The starting design is a 113-residue nanobody that sits against a largely helical surface of its target, an HTH hxlR-type domain-containing protein. All structures and outcomes here are computed rather than measured, so real binding may differ.

Target sequence: MADRHTRVTVNGTSSQEGDCEPDSNVCGLRDVLDRIGDTWSVLVIIQLRLHGRRRFGQLLRSVEGISQRMLTVTLRRLQRDGLISRTVLDTSPPQVEYALTGTGESLTVVLRQLVDWATDNRESIAAARRRWDRGADTPTHSL

Starting binder: QVQLQESGGGLVQAGGSLRLSCAASGNKARIGFGGWYRQAPGKEREFVAAILFPGITTYADSVKGRFTISRDNAKNTVYLQMNSLKPEDTAVYYCASFDPSYWGQGTQVTVSS

The two are predicted to dock like this:
């Protein structure tokens, strides 16, 4: 784990020790980046966007490769961030459903834009990577 | 503003194939998280397939191995290849795009026995 938040160069050492100021835009941006960078969180959010309300078992079957333990952790994290809601249904036996909150739904717009960008740039990135791997940007190594 | 147009539905015999298309139109329209849903007579609308981006797809259990979803971003179009069709696949098929949410008018698929 990083020793400190080295990307934080502003005043106050206490704010650099892993805690965010309540009104810090850095803290809010970091939280969003953490969710976007977490594959399981993104996949769960997308499943809920596509299906609406879902029970745990339905999500477990829909998100390929996720373990029961990881789905539990992911759902708790998303609920803690206010991106999903958990509702206990008045059934016998009781059932639990998950759904996106309004905040969760708004995040899917950002995710869609990121997917669009990645799709539009996929071949350009791949070509650049191939040139680098073959030494095309270093003429003396074109072997 | 954004309009989704389904095509490719029709009548087919059991065991046959159909390919559904969904194109988005409108200023700056994109399909986003594209998907297909269906609603059979007397049943609730159900999820069929969705594609997030190339290589990331999901399918309802009832269609796995028979249906394939794909995407052509240059044409802003999502496709559903339906093979080995069964009478229980008879339904109105809806194209959906999310974020923002858009639904097509639906296209009828009828599979005769």
């Amino acid at each position: 784990m990083a020793d400190r938040h080295t990307r934080v160069t502003v005043n106050g050492t206490s704010s650099q020790e892993g805690d965010c100021e309540p009104d810090s835009n850095v803290c809010g941006l970091r939280d969003v980046l953490d969710r976007i960078g977490d594959t399981w969180s993104v996949l769960v959010i997308i499943q809920l966007r596509l299906h609406g309300r879902r029970r745990f078992g339905q999500l477990l079957r829909s998100v390929e490769g996720i373990s029961q333990r990881m789905l539990t952790v992911t759902l708790r994290r998303l609920q803690r961030d206010g991106l999903i809601s958990r509702t206990v249904l008045d059934t016998s036996p009781p059932q639990v459903e998950y759904a996106l909150t309004g905040t969760g739904e708004s995040l899917t717009v950002v995710l869609r834009q990121l997917v669009d960008w990645a799709t539009d740039n996929r071949e350009s990135i791949a070509a650049a990577r191939r040139r680098w791997d073959r030494g095309a940007d270093t003429p003396t190594h074109s072997l | 503003q954004v309009q989704l147009q389904e095509s490719g539905g029709g009548l087919v015999q059991a065991g046959g194939s159909l390919r559904l298309s969904c194109a988005a139109s409108g200023n700056k329209a994109r399909i986003g998280f594209g998907g297909w849903y269906r609603q059979a007579p007397g049943k609730e609308r159900e999820f069929v397939a969705a594609i997030l981006f190339p290589g990331i797809t999901t399918y309802a259990d009832s269609v796995k191995g028979r249906f394939t979803i794909s995407r052509d971003n240059a044409k802003n179009t999502v496709y559903l290849q339906m093979n080995s069709l069964k009478p229980e696949d008879t339904a109105v098929y809806y194209c959906a795009s999310f974020d923002p949410s858009y639904w097509g008018q639906g296209t009828q698929v009828t599979v005769s026995s």

Numbering runs sequentially along each chain, not by an antibody scheme. In the binder's CDR1, F33 rests on target I46, L111, R112 and V115, while R30 forms a salt bridge with target D120. CDR2 adds hydrophobic contacts. In CDR3, F98 lies against target R49 and L50, and D99 pairs with target R49. Each variant is built on the template, meaning the best design so far.

## Variant 1

If you make R30G/G32D/F33V/F98M in this binder, predicted binding drops sharply. No reliable pose emerges, so the new contacts are unknown. The changes remove the arginine that pairs with target D120 and the aromatic rings at binder positions 33 and 98, but none can be blamed individually.

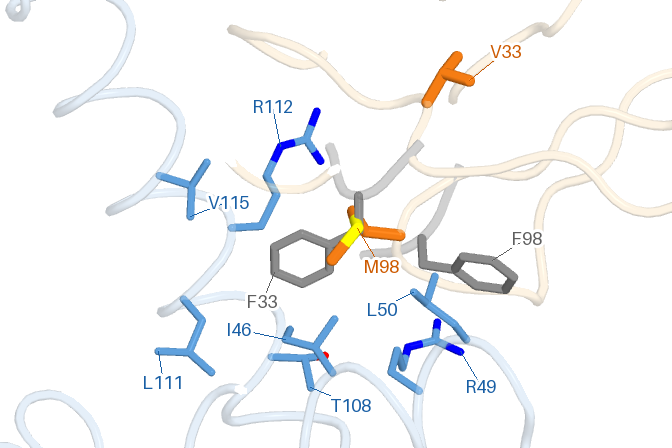
F33V/F98M laid onto the template's pose near target I46, R49 and V115, with old side chains gray, new ones orange and target residues blue. These views use one predicted model apiece and draw its polar contacts as dashes; some don't hold up in repeat predictions, and the text doesn't count them.

## Variant 2

Adding F33Y/P54Q/F98Y/S101T should make binding little different, so the template stays. Y33 keeps target R112 but loses the hydrophobic contacts of F33. Y98 leaves target R49 and gains a backbone hydrogen bond with target R112. T101 preserves the hydrogen bond to target R49, and binder position 54 remains without a steady partner. Gains and losses may cancel.

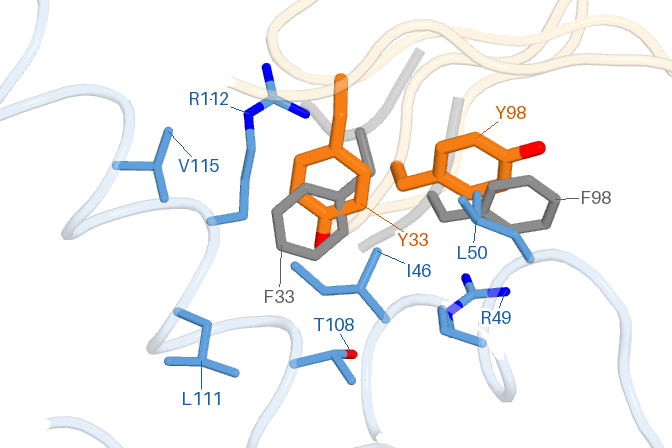
F33Y/F98Y beside target I46, L50 and R112.

## Variant 3

F98Y on its own leaves predicted binding about where it was, and is not kept. Tyrosine covers target R49 and L50 as phenylalanine does and adds a backbone hydrogen bond with target R112, while binder D99 loses its packing against target R49. The extra hydroxyl appears tolerable in this template.

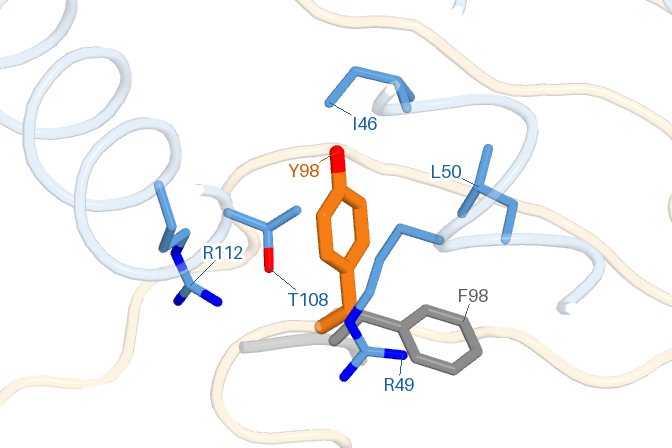
F98Y beside target R49, L50 and R112.

## Variant 4

Upon G32D, the complex is expected to form about as readily, and the template stands. Glycine only grazes target R112, whereas aspartate hydrogen-bonds to target T119 and forms a salt bridge with target R122. However, binder R30 lets go of target R112 and D116, which may offset the gain.

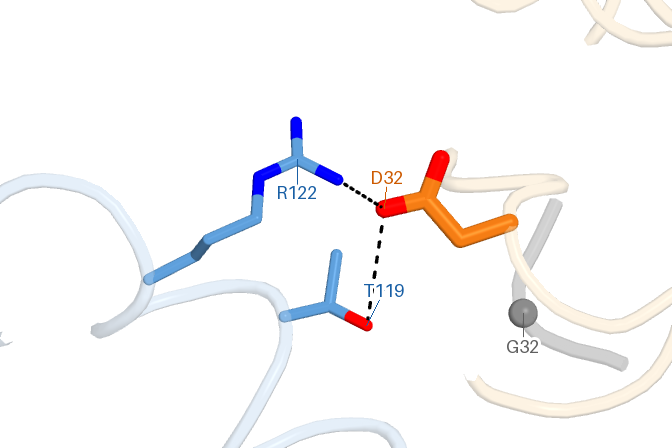
G32D near target T119 and R122, with the old binder laid onto the new pose.

## Variant 5

With D99M in place, modelled binding is about the same as for the template, which is retained. Methionine gives up the salt bridge to target R49 and the hydrogen bond to target T108, yet rests against both and against target R112. Packing may substitute for polar bonds here.

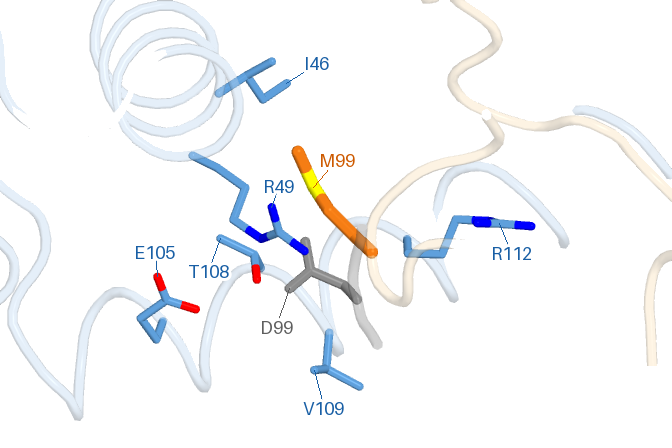
D99M among target R49, T108 and R112.

## Variant 6

Predicted affinity for the I56R variant goes up, and it becomes the template. Isoleucine in CDR2 scarcely reaches target L43, while the longer arginine lies against it. Its positive charge may also suit nearby target E64. Elsewhere, binder S97 gains a hydrogen bond to target R112.

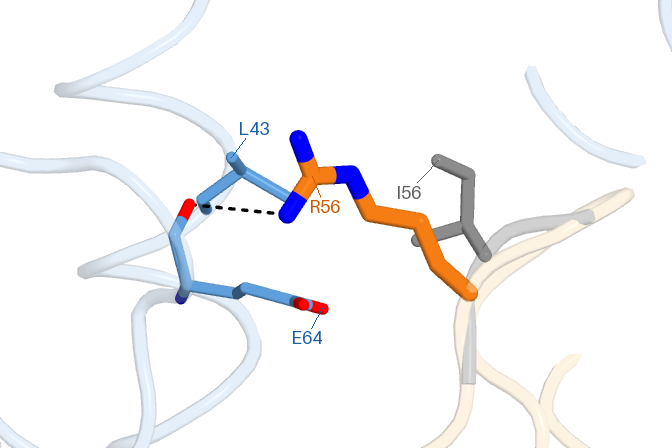
I56R beside target L43 and E64.

## Variant 7

If you make F98Y in this new template, predicted binding goes down, so F98 stays. Tyrosine extends its packing to target T108 and R112, but binder R30 and Y37 lose hydrogen bonds, and binder D61 loses a salt bridge with target R61. A change that is neutral in one background can be costly in another.

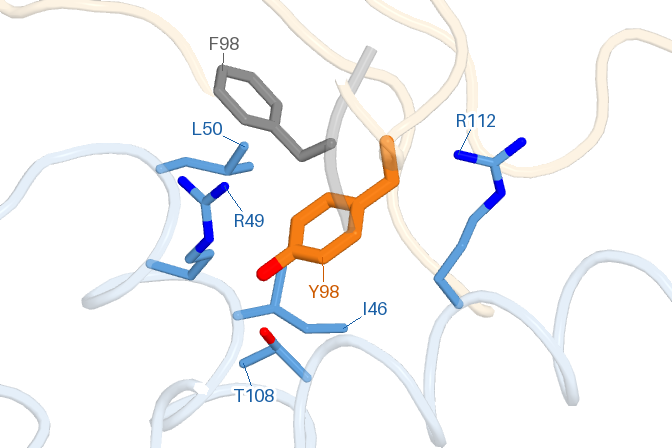
F98Y among target R49, L50, T108 and R112.

## Variant 8

Adding F33D/Y59G/F98L/P100I should make binding much weaker, and the set is dropped. The variant cannot be placed with confidence. Binder Y59 and P100 had little contact to lose, whereas F33D would bring a charge to the hydrophobic patch around target I46 and V115. That is a plausible cause, though it is not tested alone.

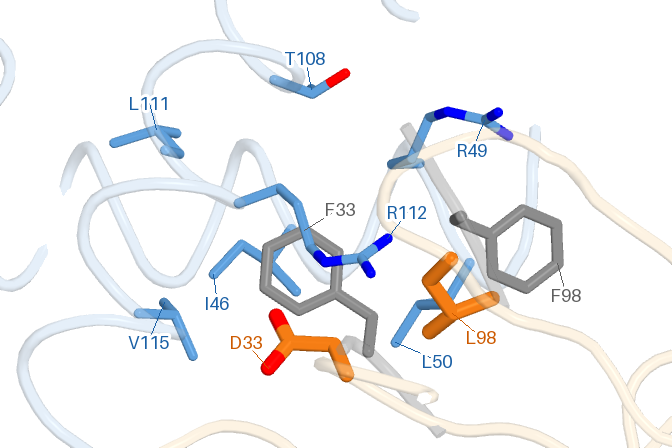
F33D/F98L laid onto the template's pose near target I46, L50 and V115.

## Variant 9

A note on R56M: predicted binding goes down, so arginine stays. Both side chains lie against target L43, and the contacts do not explain the difference. Since methionine is long but neutral, the result suggests that arginine's charged tip matters.

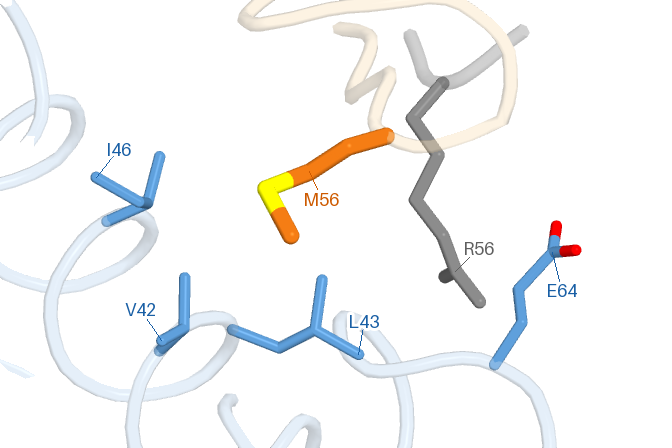
R56M near target V42, L43, I46 and E64.

## Variant 10

Upon S97T, the complex is expected to form less readily, and the change is discarded. Threonine retains a hydroxyl but loses serine's hydrogen bond to target R112. Binder R30 and Y37 also lose hydrogen bonds. The added methyl group may disturb the local geometry of CDR3.

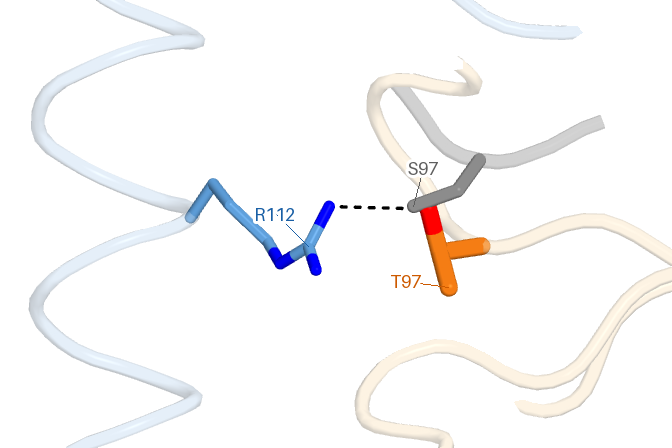
S97T beside target R112.

## Variant 11

With R30Y/F33I/F53H/R56E in place, modelled binding is far weaker than for the template, which stands. There is no dependable pose to inspect. The changes remove the charged partner of target D120, alter the side chains covering target I46 and V115, and reverse the charge at binder position 56. Any of these could contribute.

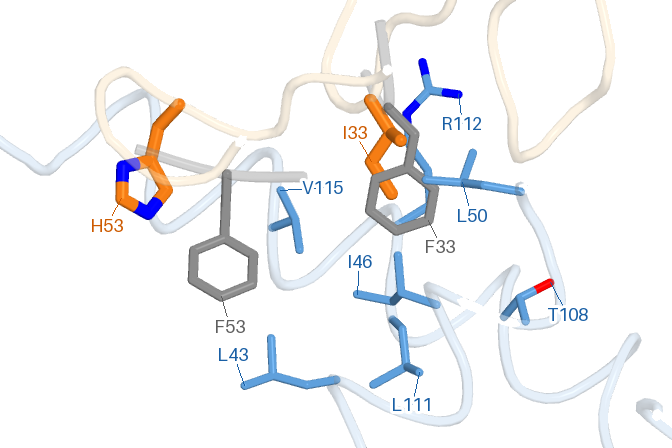
F33I/F53H laid onto the template's pose near target L43, I46 and V115.

## Variant 12

Predicted affinity for the G32K variant stays about the same, so glycine remains. Lysine turns a glancing contact with target D116 into packing and forms a salt bridge with target D120. As with G32D, binder R30 loses contact with target R112 and D116, suggesting a trade between neighbouring positions.

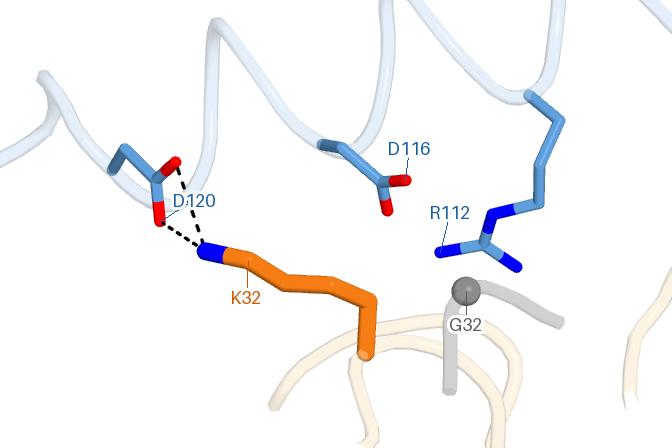
G32K near target R112, D116 and D120.

## Variant 13

If you make G32A/R56D/T58E/F98M, predicted binding goes down, and the set is rejected. A32 gains packing on target V115 and D116, and E58 adds a hydrogen bond to target H51. However, D56 loses target L43, and M98 no longer covers target L50. Losing R56 is a reasonable suspect given R56M, but the effects cannot be separated.

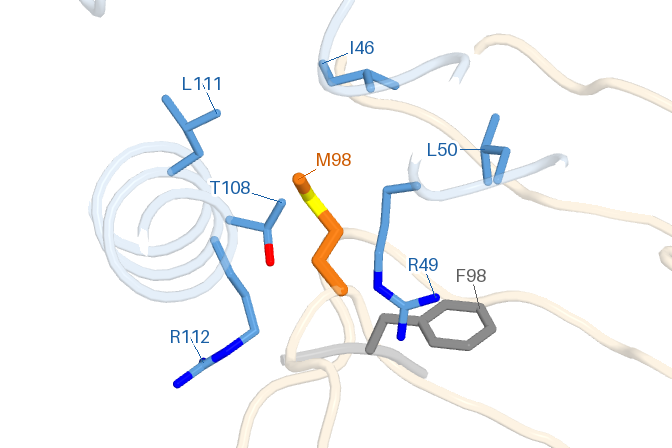
F98M among target R49, L50, T108 and R112.

## Variant 14

Adding S97Q/F98G/D99E/P100M should make binding weaker, so CDR3 stays as it is. Q97 loses the hydrogen bond to target R112, and G98 has no ring to cover target R49 and L50. E99 keeps aspartate's charge but finds no steady partner, while M100 only brushes the surface. Together, the changes seem to loosen the loop's grip.

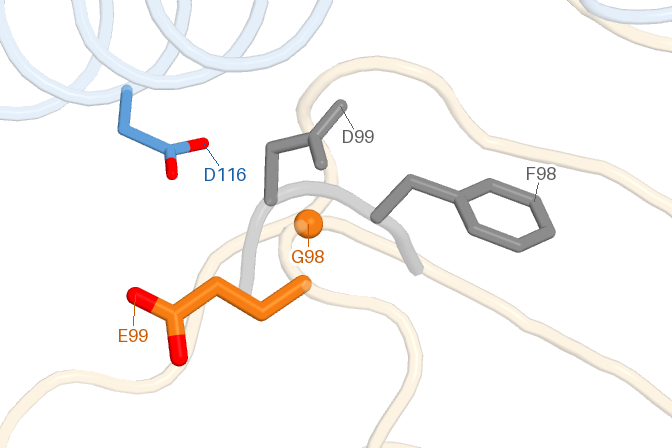
F98G/D99E with target D116, the old binder laid onto the new pose.

## Variant 15

For S97G, computed binding goes down, and serine is retained. Glycine has no hydroxyl to offer target R112, and binder F33 and A50 lose some packing. This echoes S97T, supporting the idea that serine's hydrogen bond helps organize this template's interface.

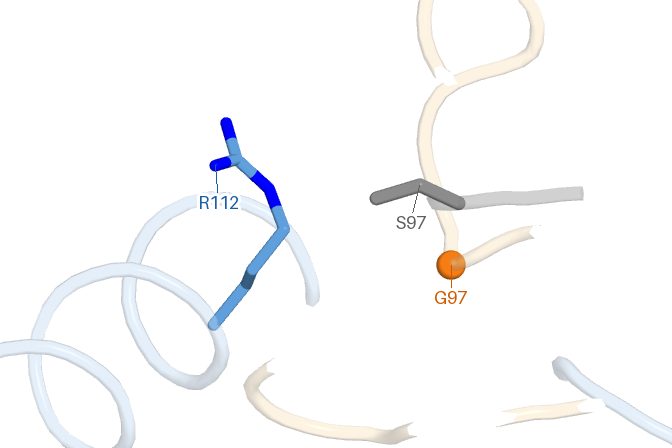
S97G beside target R112.

## Variant 16

Upon A29S/R30G/F33L/P100G, the complex is predicted to form far more readily, and this variant becomes the template. The pose shifts. Unlike alanine, S29 reaches target T119 and hydrogen-bonds to target D120, while G30 gives up arginine's contacts. L33 keeps only target V115, and binder F98 now reaches target I46, previously covered by F33. G100, like proline, hardly meets the target.

The glycines may let the loops settle differently, but no single change can take the credit. R30G also appears in the much poorer first variant, so the accompanying changes evidently matter.

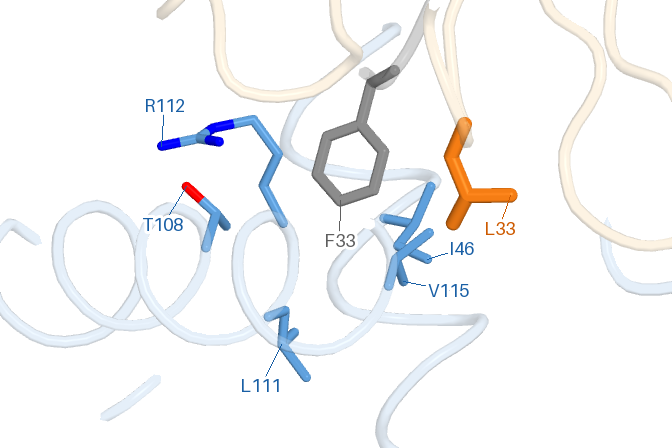
F33L near target I46, L111, R112 and V115.

## The resulting design

The best design overall carries A29S/R30G/F33L/I56R/P100G. It is predicted to bind far better than the start, with moderate confidence in the modelled interface.

Final binder: QVQLQESGGGLVQAGGSLRLSCAASGNKSGIGLGGWYRQAPGKEREFVAAILFPGRTTYADSVKGRFTISRDNAKNTVYLQMNSLKPEDTAVYYCASFDGSYWGQGTQVTVSS

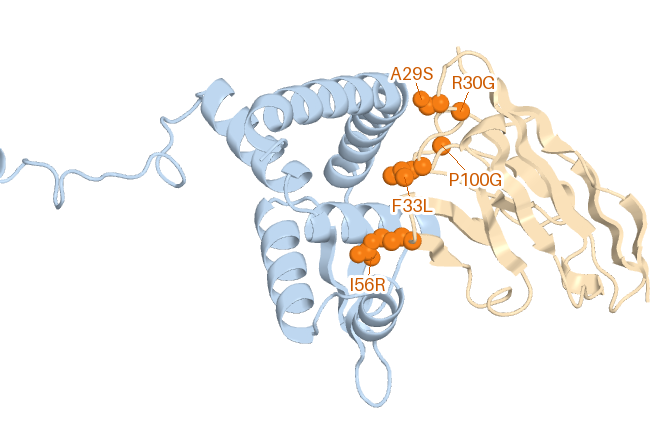
The whole final complex, with the target pale blue, the binder pale orange and side chains that differ from the start as orange spheres.

## What this target wants

The predictions favor hydrophobic cover for target I46, L50, L111 and V115, supplied by binder L33, F47, A50, L52 and F98. Leucine suffices at binder position 33 in the final pose, and nothing tried improves on phenylalanine at 98.

Around this core, they favor arginine at binder position 56, which ends up against target L43 and hydrogen-bonded to the backbone of target E64. Serine suits position 29, facing target D120. Target R112 is a focal point, met by binder S97, F98, D99, S101 and Y102 through packing, hydrogen bonds and a salt bridge.

The predictions argue against replacing binder R56 or S97, or rewriting positions 97 to 100 wholesale. Valine, isoleucine and aspartate at position 33 also warrant caution, though they appear only in combinations. Adding either charge at position 32 brings no expected gain, so judge each new contact alongside those it displaces.